# Shaping a helical minibinder for a DUF234 protein

How does a small protein cover a largely nonpolar surface while accommodating the charged groups around it? That is the problem posed by this site on a DUF234 domain-containing protein from Bacteroidales. Its helices present aromatic and aliphatic side chains, which are favorable to bury, alongside polar ones, which need water or a partner.

Target sequence: METVYEVIKKQRPIFAKEGTQTVRYEVTDNFLRFWFRYIERNRSLIEIGNFEGLSKIMLDDYPTYSGKTLELYFKQKMQESFSYRAIGSWWEPKGNQNEIDIVGVYLDDKSAVAVEVKQQKKNFKPQLFEEKVKILKTKELNKHTVESLCWDLADM

Starting binder, 91 residues: MSLAERRRERRRRQQKEGARVLKEVLRAAVASGTITENFVREFKLLIRAVLATMIETGNPVAEEIYRRSPTALNTPAKQEAILDEILAALA

The two are predicted to dock like this:
């Protein structure tokens, strides 16, 4: 039996130097995220054919689950555009909790995007996000023009 | 069977079961009248994830389906049609 521990991968913030201890362990494959979260957890529902019950579980879990699925989707879409020299997430070491879901540096190395991923844009707080982008710009992108964006399900 | 072959067979079984479960969940949601705009969008993400892993394991039909999927997954009826194509490709 395959367990989630067999498929997690070590992740580092974008721009992290080789050997940094600032790491996270995540499942980065959207299919396996789906598999372990909804299939393996709900084997008994599936075996008795209660797919109405499973649909309710998936709907109720949507705000928690889909944020990371969307983040991975947009990162893949950015990769497939061939417009970026670097794509990743940014977070600060323990003690400062600033995080940005997606950062992309364009090929010209003069402009970048910082993106917050939300299920719905109505929940986006631009002033709070801009404070995070200012910190990112100061620490890592001080010579770049950084555009702040929010992407949600409608931007797919 | 090699470890690589065993992993590929596991992924194929997971892909088939995942697609089958998604189809059943979709049909149940349609039948109960609980489909929302966000439900449709979530299902689009899940179906595309199945297609992406089929491409990674070398399924020759999945890339063509994936290329159509940005617009071919925008309604429950289209989602069911794509899931049927996926299941046929995994048969």
């Amino acid at each position: 039996m395959e367990t989630v521990y067999e498929v997690i991968k070590k992740q580092r913030p974008i721009f992290a130097k080789e050997g940094t201890q600032t790491v996270r362990y995540e499942v980065t494959d959207n299919f396996l995220r789906f598999w372990f979260r909804y299939i393996e957890r709900n084997r008994s529902l599936i075996e008795i054919g209660n797919f109405e019950g499973l649909s309710k579980i998936m709907l109720d879990d949507y705000p928690t689950y889909s944020g990371k699925t969307l983040e991975l989707y947009f990162k893949q879409k950015m990769q497939e555009s061939f417009s970026y020299r670097a794509i990743g997430s940014w977070w600060e070491p323990k003690g400062n909790q600033n995080e940005i879901d997606i950062v992309g540096v364009y090929l010209d190395d003069k402009s970048a995007v910082a993106v917050e991923v939300k299920q719905q844009k109505k929940n986006f707080k631009p002033q709070l996000f801009e404070e995070k982008v200012k910190i990112l710009k100061t620490k890592e992108l001080n010579k770049h023009t950084v555009e702040s964006l929010c992407w949600d399900l409608a931007d797919m | 069977m090699s470890l690589a072959e065993r992993r590929r067979e596991r992924r194929r079984r997971q892909q088939k079961e995942g697609a089958r479960v998604l189809k059943e969940v979709l049909r149940a949601a349609v039948a109960s009248g609980t489909i929302t705009e966000n439900f449709v969008r979530e299902f689009k993400l899940l179906i595309r994830a199945v297609l992406a892993t089929m491409i990674e394991t070398g399924n020759p039909v999945a890339e063509e389906i994936y290329r159509r999927s940005p617009t071919a997954l925008n309604t429950p009826a289209k989602q069911e049609a794509i899931l049927d194509e996926i299941l046929a490709a995994l048969a």

Nothing here comes from measurement; all structures and outcomes are predicted. Each design makes one mutation in the binder and is compared with the best design so far, initially the starting sequence.

## 1. Phe39Tyr

The Phe39Tyr variant is predicted to bind about as tightly as the starting design. In binder helix 2, Phe39 only grazes target Ser55. Tyrosine hydrogen-bonds to that serine and rests against target Leu59. The new bond may simply repay the cost of taking a hydroxyl out of water. Phe39 stays.

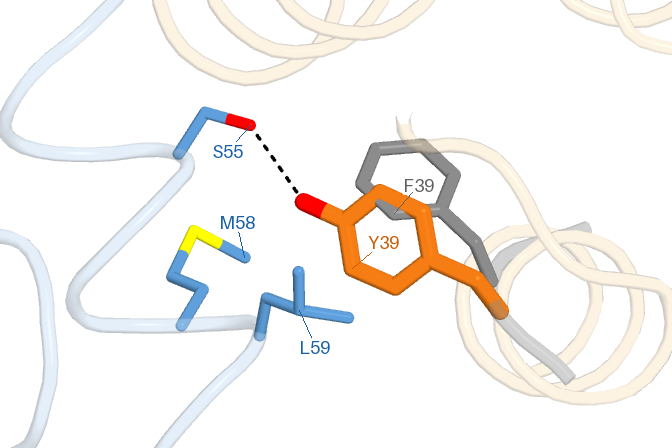
Phe39Tyr, with the old side chain in gray, the new one in orange, and target Ser55, Met58 and Leu59 in blue. Each close-up shows one of several predicted models, with close polar atoms joined by dashes; the description keeps to bonds found in a majority of the models.

## 2. Glu24Ile

With Glu24Ile, predicted affinity falls sharply. Glu24, in binder helix 1, lies against target Phe51. Isoleucine might seem a natural partner for that ring, but the variant cannot be placed reliably on the target, so contacts cannot explain the loss. Glu24 stays.

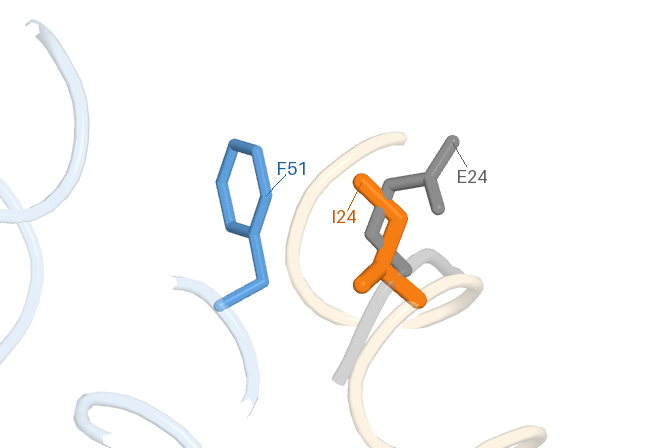
Glu24Ile beside target Phe51.

## 3. Arg41Trp

Here Arg41Trp is examined, and modelled binding is essentially unaffected. Arg41, in binder helix 2, contacts target Leu153, while the broader indole also reaches target Met156. Binder Phe39 now meets target Leu59 too. The added contact brings no clear benefit, and Arg41 is kept.

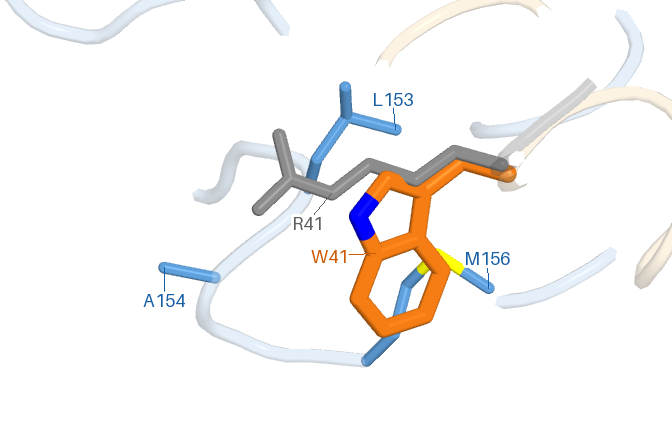
Arg41Trp with target Leu153, Ala154 and Met156.

## 4. Arg41Lys

The mutation is Arg41Lys, and the predicted outcome is no real change. Lysine preserves both the positive charge and the contact with target Leu153. Since tryptophan also serves, this position appears tolerant. Arginine remains.

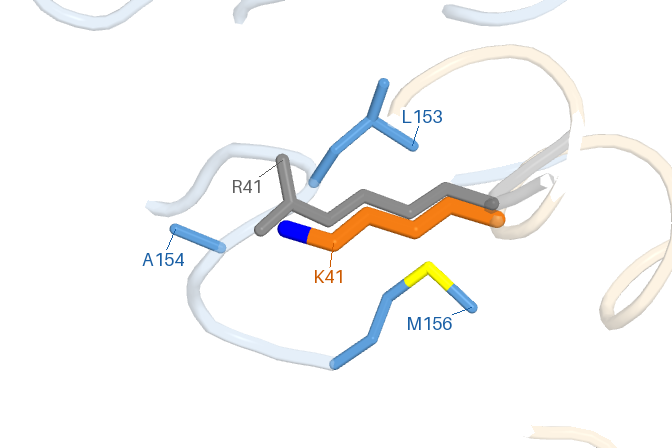
Arg41Lys with target Leu153, Ala154 and Met156.

## 5. Leu22Trp

Leu22Trp gives a binder expected to be on par with the best design so far. Leu22, in binder helix 1, touches target Phe34, and tryptophan adds target Tyr38, Ile39 and Met58. Elsewhere, binder Ala49 meets target Phe34 and binder Tyr66 hydrogen-bonds to target Glu80, but binder Leu46 loses target Tyr65. The gains and the cost of rearranging may cancel. Leu22 stays.

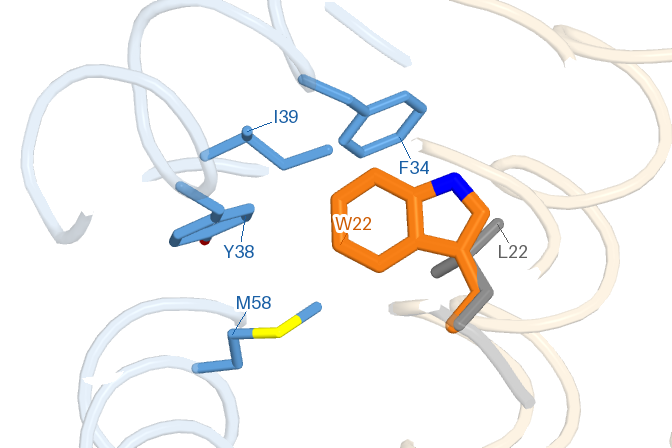
Leu22Trp among target Phe34, Tyr38, Ile39 and Met58.

## 6. Glu56Asp

Following Glu56Asp, the binder is predicted to bind about as strongly as before. Glu56, in binder helix 2, sits near another negative charge, target Asp29. Aspartate is shorter but remains close, so any repulsion probably persists. The mutation is not kept.

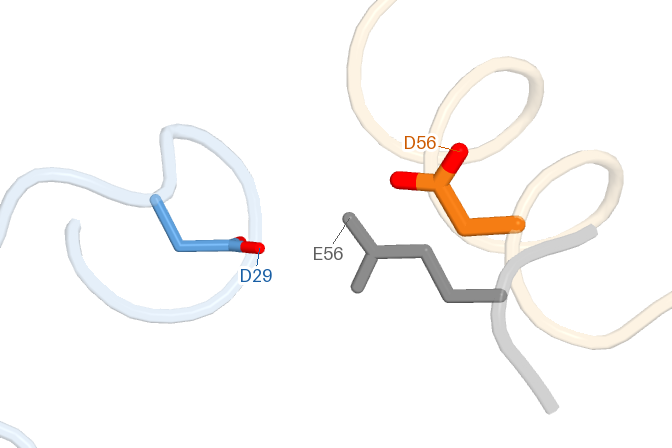
Glu56Asp near target Asp29.

## 7. Leu45Ile

The Leu45Ile variant is predicted to bind more tightly than the best design so far. Leu45, in binder helix 2, nestles against target Thr69, Leu70 and Met156. Isoleucine keeps these and adds target Tyr73, which binder Arg48 gives up. Binder Glu42 now touches target Tyr65, and Tyr66 in binder helix 3 leans on and hydrogen-bonds to target Glu80.

Leucine and isoleucine are isomers, so the gain probably reflects shape: branching nearer the backbone may fit this patch better. Leu45Ile is carried forward.

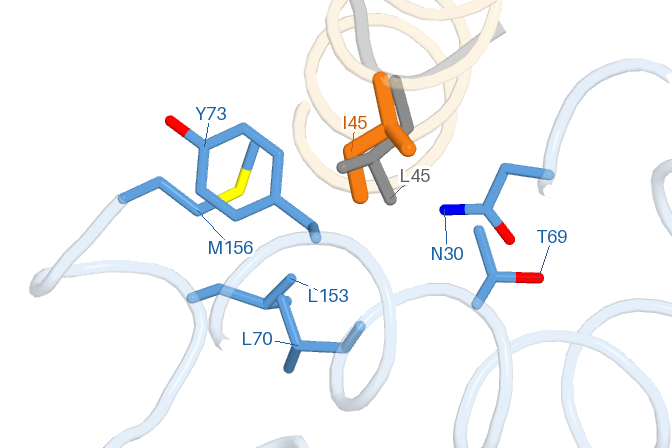
Leu45Ile with target Asn30, Thr69, Leu70, Tyr73, Leu153 and Met156.

## 8. Ile45Ser

With Ile45Ser, computed affinity decreases relative to the best design so far. The small, polar serine only brushes target Thr69 and loses target Leu70, Tyr73 and Met156. Binder Tyr66 also parts from target Glu80. Serine probably leaves the nonpolar patch underfilled, and Ile45 stays.

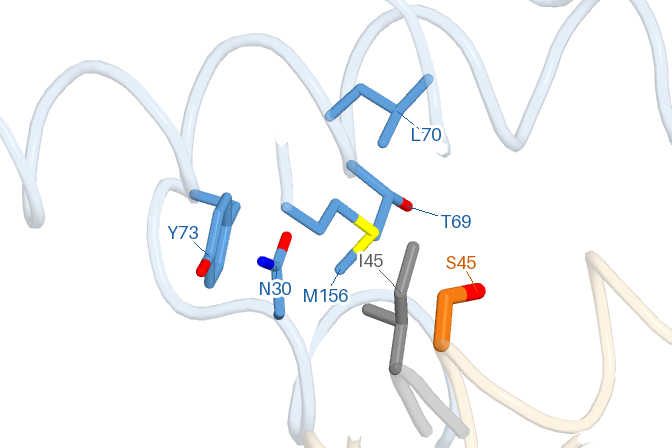
Ile45Ser with target Asn30, Thr69, Leu70, Tyr73 and Met156.

## 9. Asn38Asp

Here the mutation is Asn38Asp, which leaves predicted binding much the same. Asn38, in binder helix 2, touches target Tyr62 and Leu153, whereas aspartate retains only the tyrosine. Neither the new charge nor the lost contact seems to matter much. Asn38 is kept.

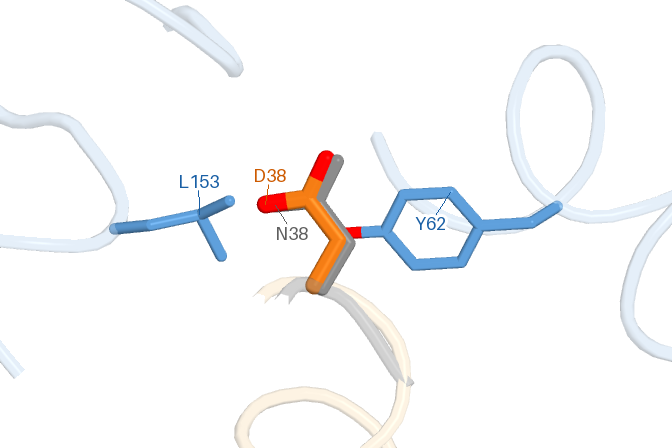
Asn38Asp beside target Tyr62 and Leu153.

## 10. Arg48Leu

The binder receives Arg48Leu, with no appreciable change in modelled binding. Arg48, in binder helix 2, is only marginally in contact with target Tyr73 and Glu80. Leucine settles against the tyrosine ring, perhaps trading a weak charge attraction for a modest nonpolar contact. Arg48 remains.

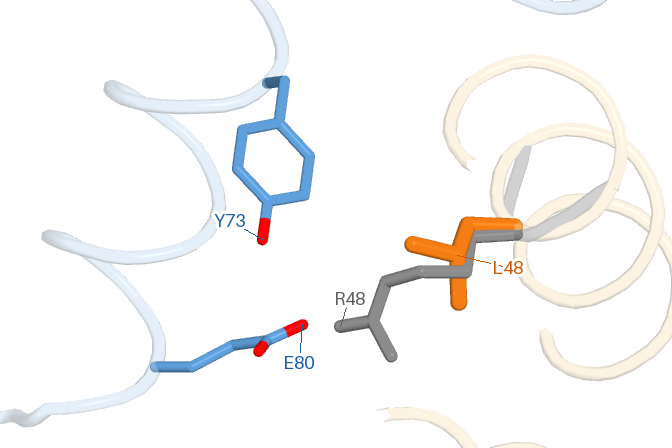
Arg48Leu near target Tyr73 and Glu80.

## 11. Ala49Trp

Ala49Trp is expected to make a far poorer binder than the best design so far. Ala49, in binder helix 2, tucks against target Asn30 and Phe31. Tryptophan keeps the asparagine but exchanges the phenylalanine for target Thr69.

The effects spread. Binder Glu42 and Tyr66 lose their packing against target Tyr65 and Glu80, respectively, while binder Arg11 gains a salt bridge to target Asp29 and contact with target Phe31. A bulky ring in a space suited to a methyl group plausibly shifts the whole binder. Ala49 stays.

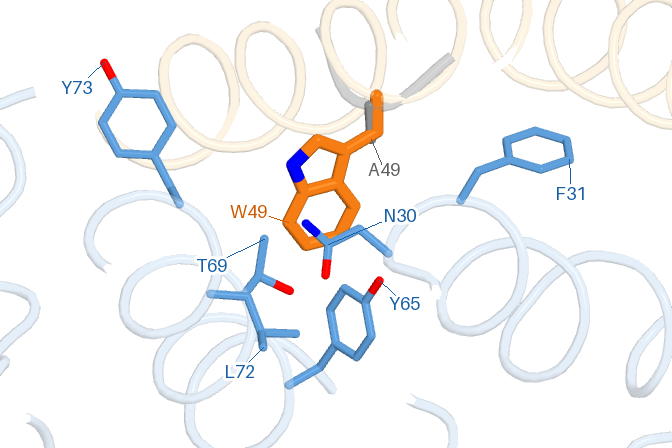
Ala49Trp among target Asn30, Phe31, Tyr65, Thr69, Leu72 and Tyr73.

## 12. Arg11His

Following Arg11His, the binder is predicted to bind more weakly. Arg11, in binder helix 1, forms a salt bridge with target Glu2 and lies against target Leu32. Histidine, shorter and mostly neutral, makes no lasting contact. Target Glu2 also loses its packing with binder Arg10 and its hydrogen bond to binder Gln14. Binder Arg48 regains target Tyr73, apparently too little to compensate. Arg11 is kept.

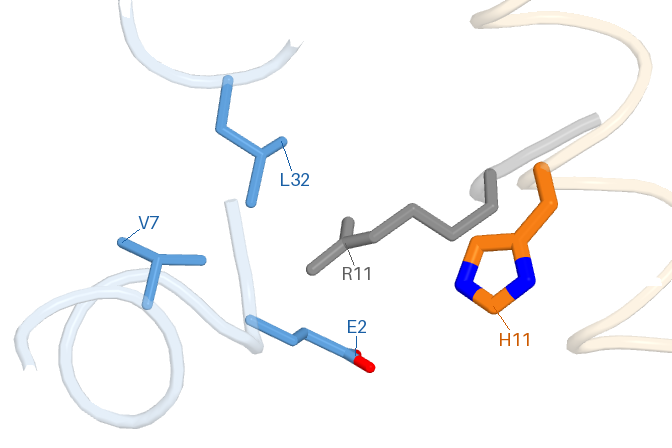
Arg11His with target Glu2, Val7 and Leu32.

## 13. Arg10Val

The Arg10Val variant is predicted to bind less tightly than the best design so far. Arg10, in binder helix 1, rests on target Glu2 and pairs with its charge, while valine finds no steady partner. Binder Arg11 also loses target Glu2 and Leu32, and binder Gln14 loses its hydrogen bond to the same glutamate. Replacing either arginine disturbs its neighbors, which suggests a cooperative network. Arg10 stays.

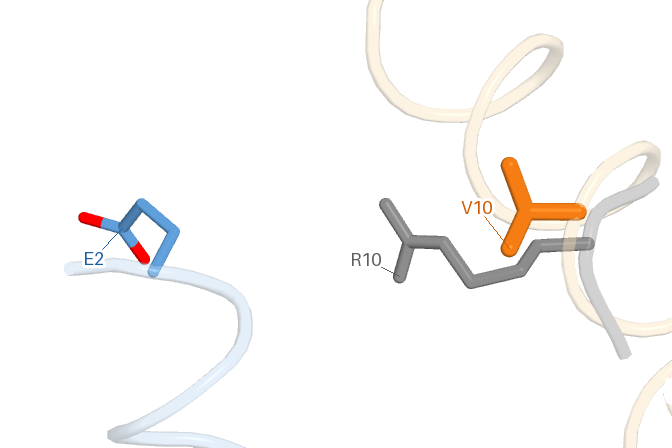
Arg10Val beside target Glu2.

## 14. Ala29Gly

With Ala29Gly, computed affinity roughly matches the best design so far. At this position in binder helix 1, both residues merely skim target Ser55, so the methyl group probably contributes little to the interface. Ala29 remains.

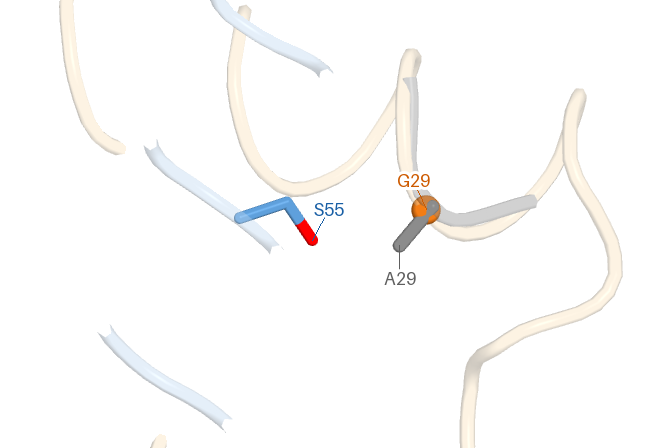
Ala29Gly near target Ser55.

## 15. Ile45Gln

Here Ile45Gln is examined, and modelled binding is diminished. Glutamine still reaches target Thr69 and Met156 but loses target Leu70 and Tyr73, and binder Tyr66 again separates from target Glu80. Together with serine and leucine, this suggests that length is not enough: nonpolar character and shape both count. Ile45 is kept.

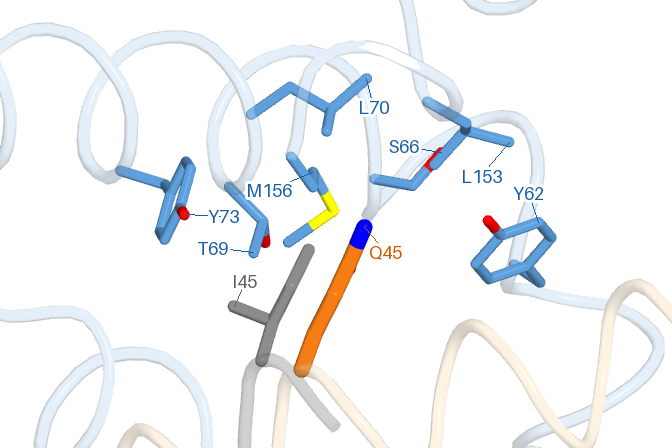
Ile45Gln with target residues including Thr69, Leu70, Tyr73 and Met156.

## 16. Glu17Val

The mutation is Glu17Val, and predicted binding is about unchanged. Glu17, in binder helix 1, lies against target Trp35 and forms a salt bridge with target Arg43. Valine keeps the tryptophan contact and adds target Ile39, which may offset the lost ion pair. Glu17 stays.

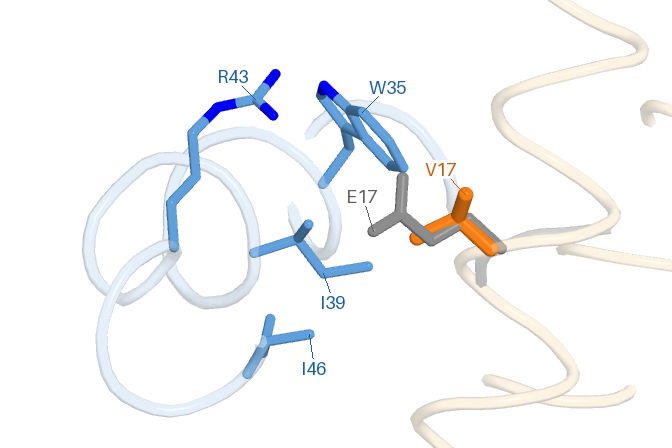
Glu17Val with target Trp35, Ile39, Arg43 and Ile46.

## 17. Glu42Phe

Glu42Phe is expected to make a better binder than the best design so far. Glu42, in binder helix 2, touches target Tyr62 and Tyr65. Phenylalanine keeps both and adds target Tyr38, Ser66 and Thr69. Binder Phe39 now meets target Met58 and Tyr62, with a backbone hydrogen bond to the latter, although binder Ala28 loses target Phe51.

An aromatic ring probably suits this tyrosine-rich patch better than a carboxylate, which is costly to remove from water. Glu42Phe is carried forward.

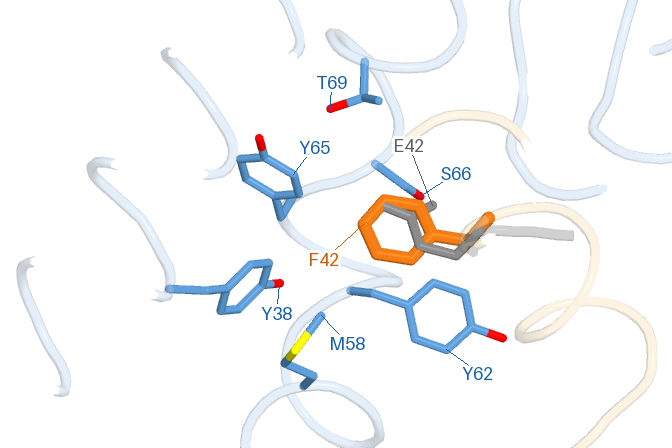
Glu42Phe among target Tyr38, Met58, Tyr62, Tyr65, Ser66 and Thr69.

## What this target wants from a binder

The best design overall combines Leu45Ile and Glu42Phe, and is predicted to bind far better than the start.

Final sequence: MSLAERRRERRRRQQKEGARVLKEVLRAAVASGTITENFVRFFKILIRAVLATMIETGNPVAEEIYRRSPTALNTPAKQEAILDEILAALA

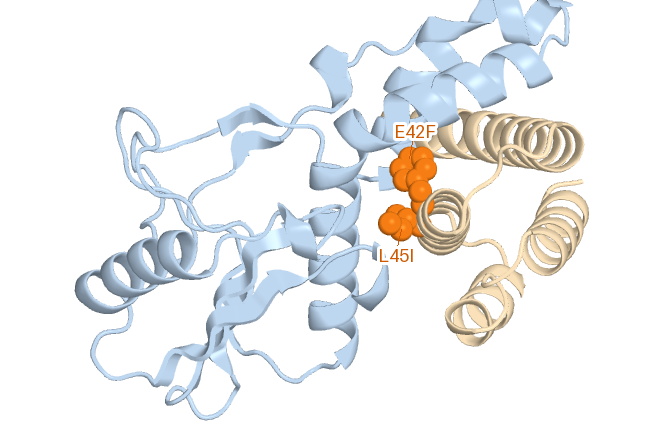
The final complex, with the target in pale blue, the binder in pale orange, and the side chains of binder Phe42 and Ile45 as orange spheres.

On binder helix 2, the predictions favor an aromatic ring at position 42 among the target's tyrosines, isoleucine at 45 against target Leu70 and Tyr73, and a small residue at 49 beside target Asn30 and Phe31. On binder helix 1, they favor arginines at 10 and 11 for target Glu2, and glutamate over isoleucine at 24, for reasons that remain unclear.

Binder positions 17, 22, 29, 38, 39, 41, 48 and 56 accept the mutations tried with little predicted effect, even when contacts are added. The predictions argue against polar side chains at binder position 45, bulk at 49, and short, uncharged replacements for the arginines at 10 and 11.